# Tuning a minibinder against ribosomal protein uS17

The target was uS17, a protein of the small ribosomal subunit, from Lachnospira eligens. The site was a stretch of beta strands and adjoining loops, where hydrophobic side chains lie among lysines and other polar residues.

Target sequence: MEERNLRKTRTGKVISNKMDKTIVVAVQDNVKHPLYNKIVKRTYKLKAHDENNECLIGDVVKVMETRPLSKDKRWRLVEIISRAK

The starting design was a 92-residue helical minibinder that faced this site with its second and third helices.

Starting sequence: SDAMRRRLRNMLDNLRSRLDVFEARADSYSPAMKKMLAFLFEQYDNLIDIYAEIFADDDEEGEEGAAAEEILLDQLNEFGDLLDMFEAAAAQ

This is the structural model for those sequences.
């Protein structure tokens, strides 16, 4: 078994691909509701590197944490999980 | 579309008004309720950021633009449900 720190991954939907080699992804996490001990969704955006400009808006993608590529871009595309219709 | 942009902005404005009412009552809330209110404001700020990203430039039109708008619409509806839960808890 390998006991190494793995880079974090996130799954979300592409909401922008305007910038060259850059996508903006809307991520939803599950967090515990502080009052009702119930899982609720938390939403935020992140910027990820898309070297080949292959993502379309609405695609569900997996991104992985990387060293900073720019001030706000610390993620890169790993795979497109499903295509928007 | 201009209609969807206005609809989503109106939804954001309504949600902010509800949050402002909660914040005005915050002195009467338990520590747990105050923590949840702070979380709700953080989520609102994130939704505003997503709105700004979607409508920052009108270059994206047609079906791709509509996909992002539908994503935000769903997120706003879910956030509204979360505010409903908070409001019910605050009334107890």
């Amino acid at each position: 078994m390998e006991e190494r720190n793995l880079r974090k991954t996130r799954t979300g939907k592409v909401i922008s691909n305007k910038m060259d080699k850059t996508i903006v992804v809307a991520v939803q996490d599950n967090v515990k509701h502080p009052l009702y001990n119930k899982i609720v969704k938390r939403t935020y955006k992140l910027k990820a590197h898309d070297e080949n400009n292959e993502c379309l808006i609405g695609d569900v993608v997996k991104v992985m944490e990387t060293r900073p590529l720019s001030k706000d871009k610390r993620w890169r595309l790993v795979e497109i999980i499903s295509r928007a219709k | 579309s201009d209609a969807m942009r206005r609809r989503l902005r109106n939804m954001l404005d309504n949600l902010r008004s509800r949050l402002d009412v909660f914040e005005a009552r915050a002195d009467s809330y338990s520590p747990a309720m105050k923590k949840m209110l702070a979380f709700l404001f953080e989520q609102y700020d994130n939704l505003i950021d997503i709105y700004a990203e979607i409508f920052a430039d009108d270059d994206e039109e047609g079906e791709e633009g509509a996909a992002a708008e539908e994503i935000l619409l769903d997120q706003l509806n879910e956030f509204g449900d979360l505010l409903d839960m908070f409001e019910a808890a605050a009334a107890q």

Every structure and binding effect described here is a computed prediction, with nothing measured. A script chose the swaps, all in the binder, and each variant was compared with the working design, meaning the best up to that point.

## p.Phe39Gly and p.Ala67Leu

Phe39, in helix 2, lay against target Val31, Val40 and Arg42, while Ala67, in helix 3, touched target Ile57. The variant ranked worse and gave no reliable pose. Glycine removes the whole ring and favors helices poorly, a plausible cause, although the leucine may have contributed.

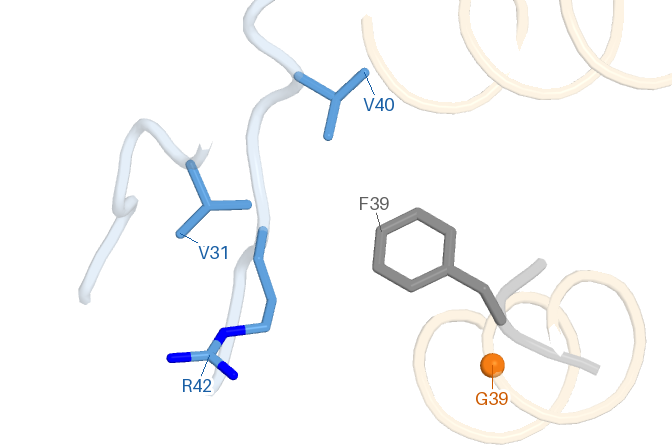
The p.Phe39Gly swap near target Val31, Val40 and Arg42, with the old side chain gray, the new one orange and target residues blue, as in all close-ups. These views use one predicted model apiece and draw its polar contacts as dashes; some don't hold up in repeat predictions, and the text doesn't count them.

## p.Glu64Trp

Glu64, in helix 3, rested on target Ile57. Tryptophan was predicted to diminish binding sharply, and the complex could not be modelled with confidence. Even beside a hydrophobic partner, the large, rigid indole may have had no room.

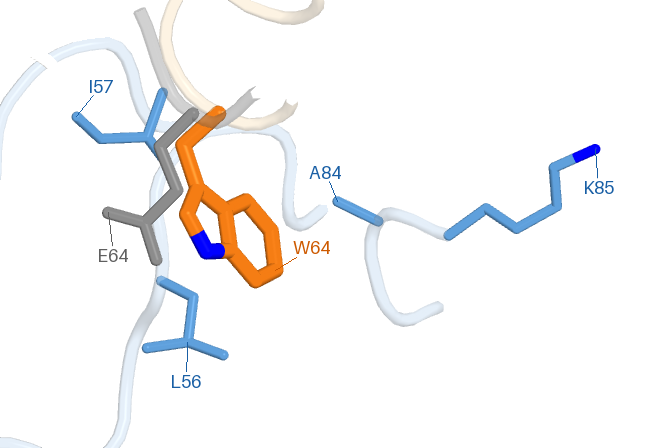
The p.Glu64Trp swap with target Leu56 and Ile57.

## p.Glu64Gln and p.Met85Glu

Glu64 touched target Ile57, and Met85, farther along helix 3, only grazed target His33, Tyr36 and Lys38. This pair was expected to enhance affinity and became the working design. Gln64 kept the Ile57 contact, while Glu85 formed a salt bridge with Lys38. Binder Ala32 replaced Met33 against target Leu35, and binder Met36 reached Tyr36. The new charge pair is an appealing explanation, but neither swap was tested alone.

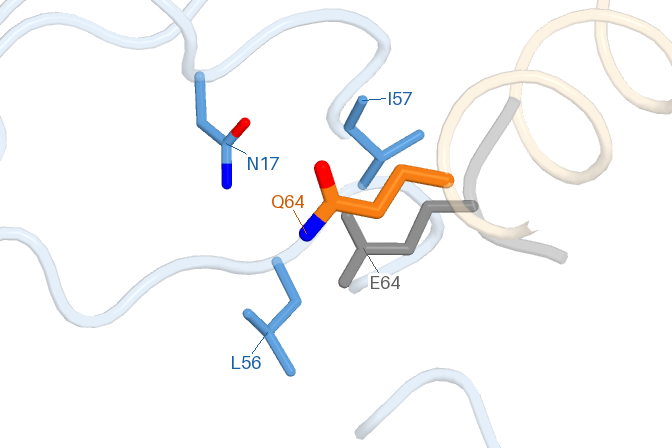
The p.Glu64Gln swap with target Asn17, Leu56 and Ile57.

## p.Ile50Tyr, p.Glu53Asp, p.Ala67Val and p.Ile71Thr

Ile50 and Ile71 both met target Ile15, with Ile71 also touching Lys13, and Ala67 met Ile57. Glu53 lay across target Ile15, Ser16 and Val24 and hydrogen-bonded to Ser16. The variant was far inferior by the score, with no dependable pose. Three swaps altered the packing around Ile15 at once, and the shorter aspartate may have fallen short of Ser16.

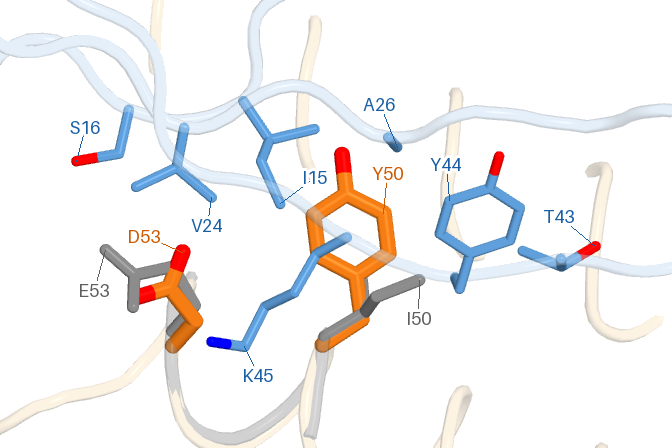
The p.Glu53Asp and p.Ile50Tyr swaps, overlaid on the earlier design's pose, with target Ile15, Ser16, Val24 and Lys45.

## p.Ala68Tyr

The methyl group of Ala68, in helix 3, sat against target Ile15. Tyrosine was predicted to be strongly deleterious, and no convincing pose emerged. An alanine in direct contact often marks a close approach between backbones, so the ring probably did not fit.

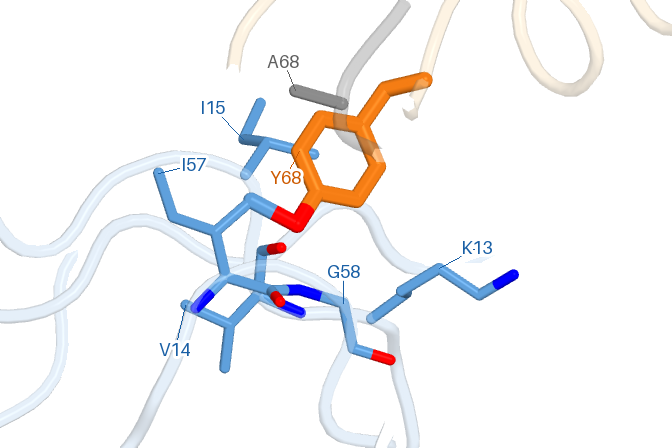
The p.Ala68Tyr swap with target Lys13, Ile15 and Ile57.

## p.Lys35Ser, p.Gln43Asn, p.Gln64Ile and p.Glu85Lys

Binder Lys35 touched target Leu35, and Gln43 lay on target Arg42 while hydrogen-bonding to the Thr43 backbone. Gln64 met target Ile57, and Glu85 paired with Lys38. Together the swaps were expected to reduce affinity.

Ser35 gained a hydrogen bond to target His33, Asn43 bonded to the backbone of Lys41 and Thr43, and Ile64 stayed on Ile57. Lys85 found no lasting partner. Trading a salt bridge for a positive charge near Lys38 may have outweighed the added hydrogen bonds.

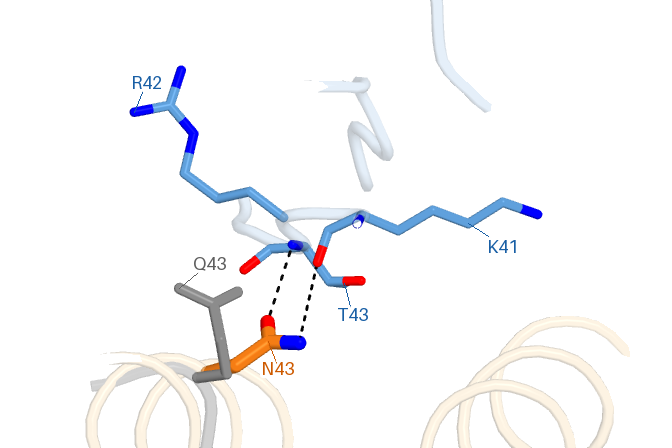
The p.Gln43Asn swap with target Lys41, Arg42 and Thr43.

## p.Gln75Pro

Gln75, in the middle of helix 3, contacted target Thr43. Proline was predicted to boost binding substantially and was carried forward.

Pro75 still touched Thr43, but its surroundings shifted. Binder Ile50 gained Thr43, Ile54 gained target Ile15, and Met36 took over target Leu35 from Ala32. Binder Gln43 and Asn46 lost their hydrogen bonds to the Thr43 backbone. Proline usually disrupts helices, yet here its compact ring, or a small bend, may have let the hydrophobic face settle more snugly.

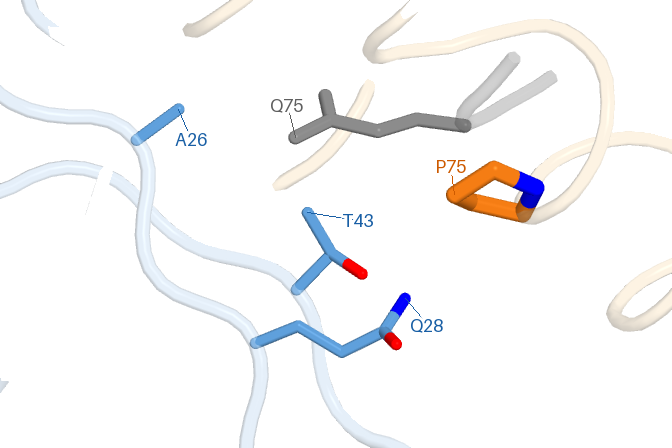
The p.Gln75Pro swap with target Ala26, Gln28 and Thr43.

## p.Met36Leu and p.Ile50Phe

In helix 2, Met36 lay on target His33 and Leu35, and Ile50 on target Thr43 and Tyr44. The variant ranked much worse and could not be placed reliably. Both swaps preserved hydrophobic character, which suggests that shape mattered at one or both positions.

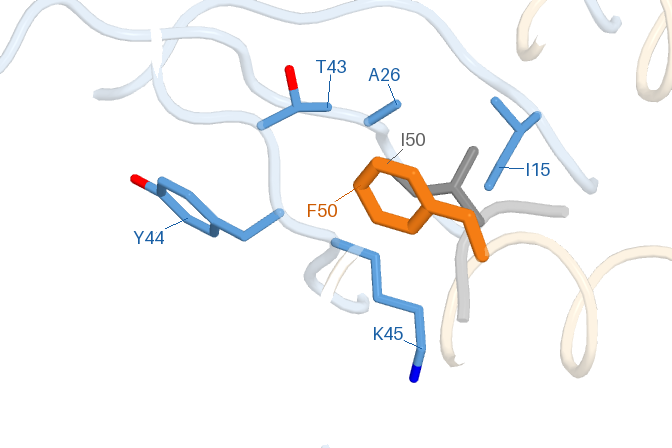
The p.Ile50Phe swap with target Ile15, Thr43 and Tyr44.

## p.Phe39Asn, p.Leu47Phe, p.Glu78Asp and p.Glu85Thr

Phe39 covered target Val31 and Val40, and Leu47 brushed Thr43. Glu78 and Glu85 formed salt bridges with target Lys41 and Lys38, respectively. A large drop in affinity was expected for this set. Asn39 only skimmed target His33, and Asp78 hardly reached Lys41. Phe47 settled on Thr43 and Thr85 on Tyr36, apparently too little to repay losing the valine contacts and both salt bridges.

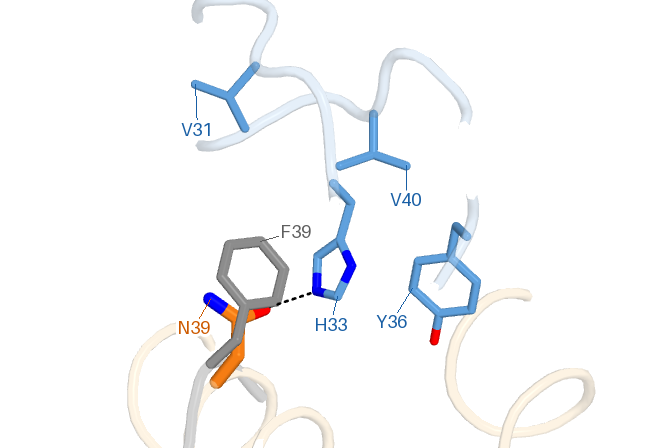
The p.Phe39Asn swap with target Val31, His33 and Val40.

## p.Leu82Phe

Leu82, in helix 3, made only glancing contact with target Val40. Phenylalanine proved inferior by the score. Its ring did make fuller contact with Val40, so the contacts do not explain the result.

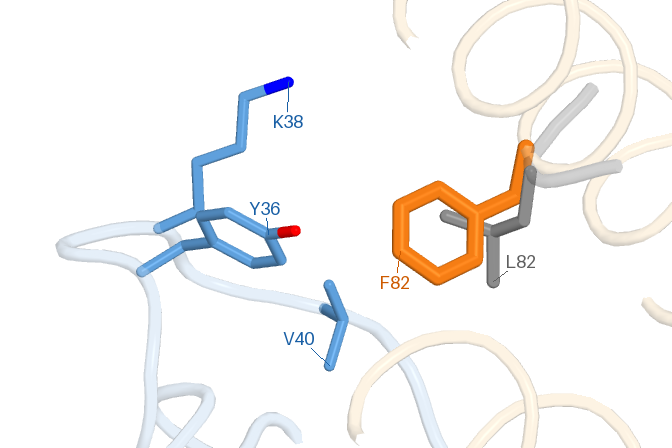
The p.Leu82Phe swap with target Tyr36, Lys38 and Val40.

## p.Phe39Ser and p.Leu47Asn

Phe39 sat on target Val31 and Val40, with Leu47 at the edge of Thr43. The pair was predicted to diminish binding greatly. Ser39 held no consistent contact, Asn47 remained marginal, and binder Glu85 picked up target Tyr36. Uncovering the two valines seems the likeliest cost, though losing the leucine could also have loosened the binder's own packing.

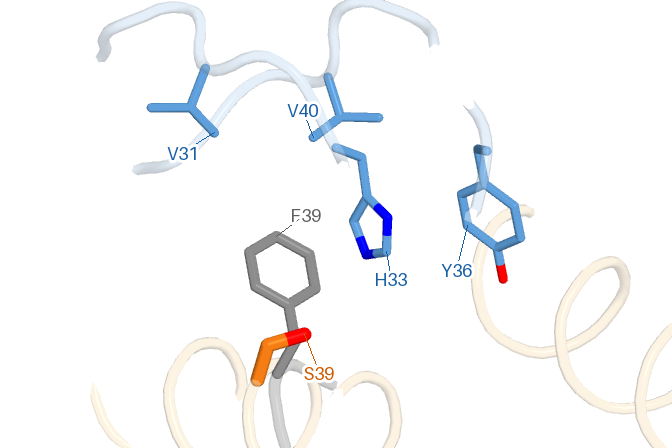
The p.Phe39Ser swap with target Val31, His33 and Val40.

## p.Arg5Lys, p.Lys35Arg, p.Ala67Arg and p.Glu70Gln

Binder Arg5, in helix 1, had no persistent target contact, and at this stage neither did Lys35 or Ala67. Glu70 lay against target Lys13 and formed a salt bridge with it. The combination was predicted to be beneficial and became the working design.

Lys5 and Arg35 made no stable contacts either, but Arg67 reached target Ile57 and Gln70 hydrogen-bonded to Lys13. Binder Met33 regained target Leu35, Leu47 settled on Thr43, and Glu85 added a hydrogen bond to His33. Arginine's flexible hydrocarbon stem may suit Ile57, though no single swap can be credited.

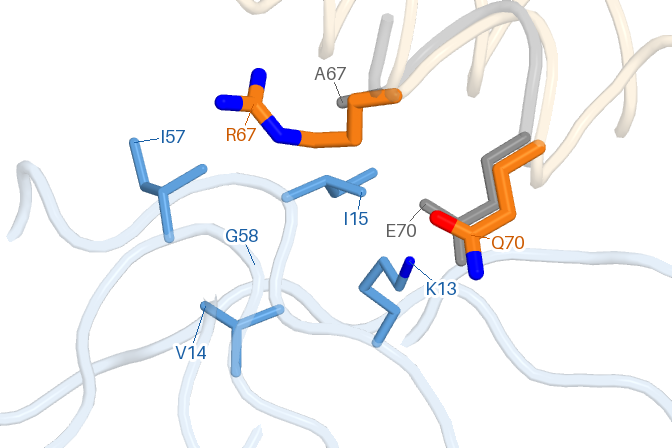
The p.Glu70Gln and p.Ala67Arg swaps with target Lys13, Ile15 and Ile57.

## p.Gln70Ser and p.Glu85Leu

Gln70 hydrogen-bonded to target Lys13. Glu85 bonded to target His33, leaned on Tyr36 and paired with Lys38. This variant ranked worse. Ser70 preserved the Lys13 bond, Leu85 touched Tyr36 and made a backbone hydrogen bond to it, and binder Leu82 gained target Val40. The penalty plausibly came from removing the carboxylate that had served both His33 and Lys38.

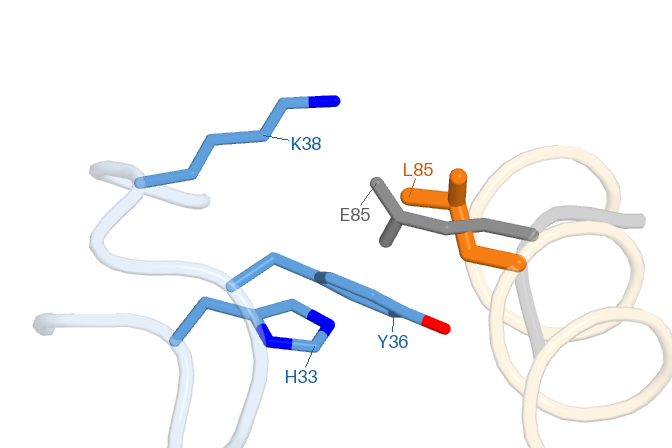
The p.Glu85Leu swap with target His33, Tyr36 and Lys38.

## p.Asp49Val and p.Ala89Tyr

Asp49, in helix 2, rested on target Lys45, and Ala89, near the binder's end, just reached target Tyr36. These swaps were expected to reduce affinity. Val49 stayed on Lys45, and Tyr89 covered target Leu35 and Tyr36, but the binder lost Met33's contact with Leu35 and Glu85's bond to His33. The tyrosine may have displaced existing contacts, while valine removed a negative charge beside a lysine.

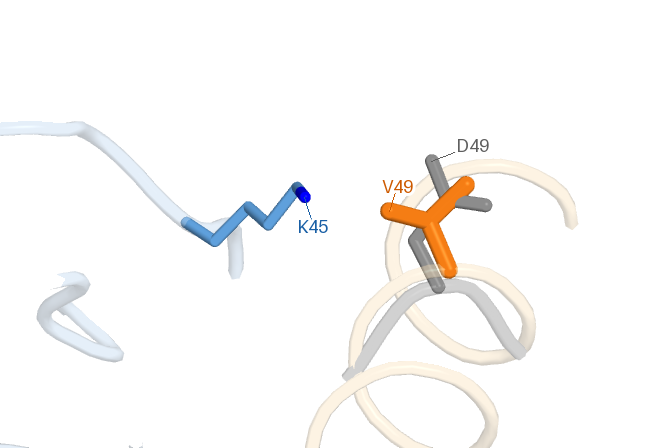
The p.Asp49Val swap with target Lys45.

## p.Met33Trp and p.Leu47Tyr

Binder Met33 touched target Leu35, and Leu47 touched target Thr43. The double aromatic variant was inferior by the score. Both rings kept those partners and binder Phe86 gained Leu35, but Pro75 came off Thr43. The added bulk may have pushed helix 3 out of position.

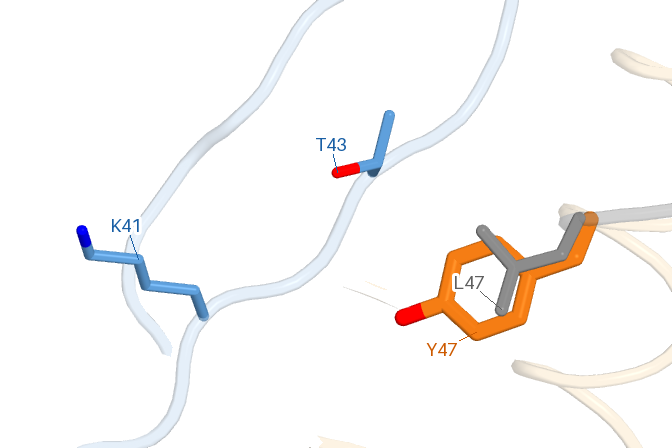
The p.Leu47Tyr swap with target Lys41 and Thr43.

## p.Phe39His, p.Glu53Lys, p.Ile54Leu and p.Glu85Asp

Phe39 contacted target Val31, Pro34 and Val40, and Ile54 contacted Ile15. Glu53 spanned target Ile15, Ser16 and Val24, bonding to Ser16 and pairing with Lys45, while Glu85 engaged His33, Tyr36 and Lys38. The set was predicted to be severely deleterious, and no trustworthy pose was found. Reversing the charge beside Lys45 is an obvious suspect, but the other swaps also altered established contacts.

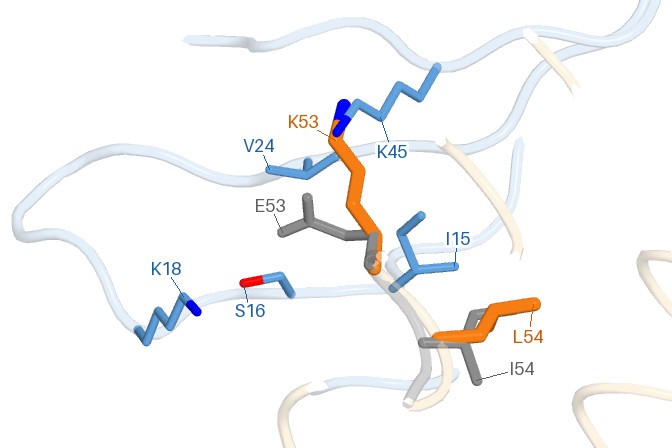
The p.Glu53Lys and p.Ile54Leu swaps, overlaid on the earlier design's pose, with target Ile15, Ser16, Val24 and Lys45.

## p.Ala32Gly and p.Leu82Arg

Ala32, in helix 2, brushed target Leu35, and Leu82 lightly touched target His33 and Val40. The pair was predicted to diminish binding. Gly32 remained peripheral, while Arg82 brought its positive charge close to target Lys38. Binder Met33 lost Leu35, and Glu85 lost its His33 bond. Repulsion probably contributed, perhaps alongside a helix loosened by glycine.

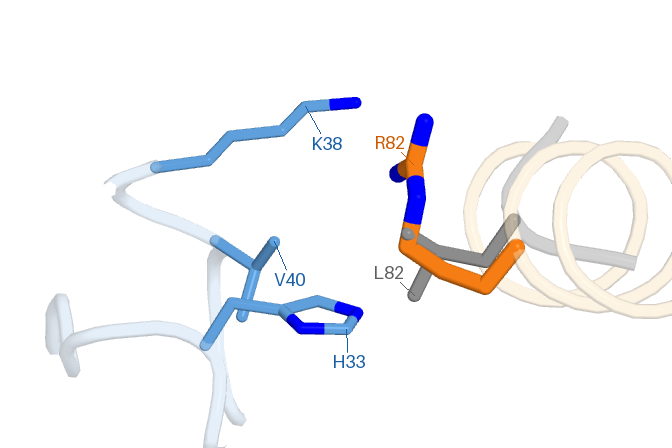
The p.Leu82Arg swap with target His33, Lys38 and Val40.

## p.Ile50Asp

Ile50 nestled against target Thr43 and Tyr44. Aspartate ranked far worse, leaving no credible pose. Although the site is rich in lysines, this position probably needs nonpolar packing, and burying a carboxylate means stripping away its water.

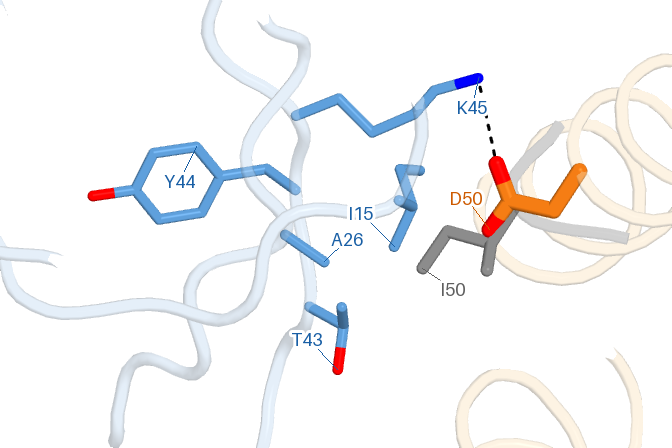
The p.Ile50Asp swap with target Thr43, Tyr44 and Lys45.

## p.Met33Gln, p.Phe39Tyr, p.Ile54Val and p.Glu78Met

Binder Met33 met target Leu35, Phe39 met Val31, Pro34 and Val40, Ile54 met Ile15, and Glu78 paired with Lys41. The variant was expected to reduce affinity considerably.

Gln33 lost contact, and Tyr39 moved to target His33. Val54 kept Ile15, and Met78 touched Lys41 without a salt bridge. Binder Met36 slid from target Pro34 and Leu35 to Tyr36, Ile71 shifted from Ala26 to Ile15, and Arg67 bonded to the Ile57 backbone. The tyrosine hydroxyl may have been unwelcome among the valines, but its effect cannot be separated from the other losses.

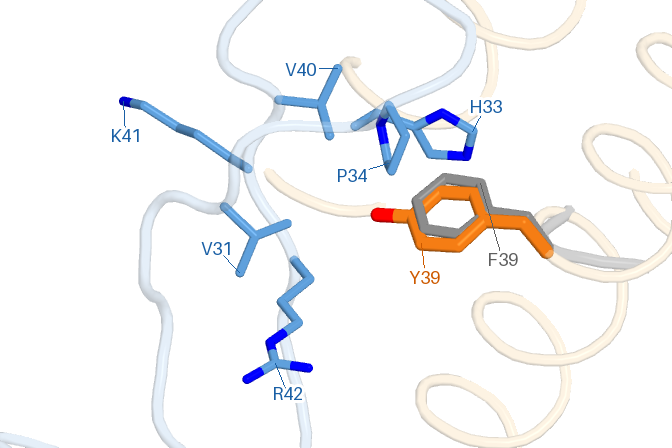
The p.Phe39Tyr swap with target Val31, His33, Pro34 and Val40.

## The resulting design

The best design overall carried p.Arg5Lys, p.Lys35Arg, p.Glu64Gln, p.Ala67Arg, p.Glu70Gln, p.Gln75Pro and p.Met85Glu. It ranked far better than the start, and its interface was predicted with confidence.

Final sequence: SDAMKRRLRNMLDNLRSRLDVFEARADSYSPAMKRMLAFLFEQYDNLIDIYAEIFADDDEEGEQGARAEQILLDPLNEFGDLLDEFEAAAAQ

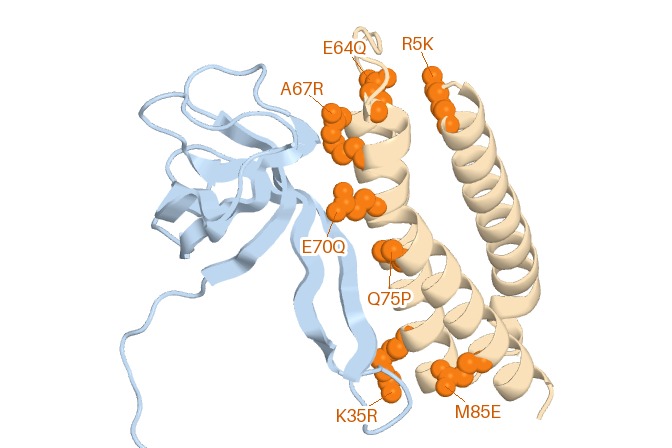
The whole final complex, with the target pale blue, the binder pale orange and side chains that differ from the start as orange spheres.

## What this target wants from a binder

The predictions favored closely fitted nonpolar side chains. Binder Phe39 covered target Val31, Pro34 and Val40, and every variant replacing it ranked lower, though always with other swaps present. Binder Met33 and Met36 held the loop around target Leu35, Leu47 and Ile50 met Thr43, Ile54 met Ile15, and Ile71 met Lys13 and Ala26. Single swaps gave the clearest support for proline at binder position 75, alanine at 68 and isoleucine at 50.

Around that packing, the predictions favored glutamates at binder positions 53, 78 and 85, long enough to reach target Lys45, Lys41 and Lys38. Acids were not needed everywhere, since the best design used neutral Gln70 at target Lys13 and Arg67 against Ile57.

The modelling argued against aromatic bulk at binder positions 64, 68 and 82, and against aspartate at 50. More tentatively, it disfavored positive charges near target Lys38 and Lys45, and new contacts gained at the expense of established ones.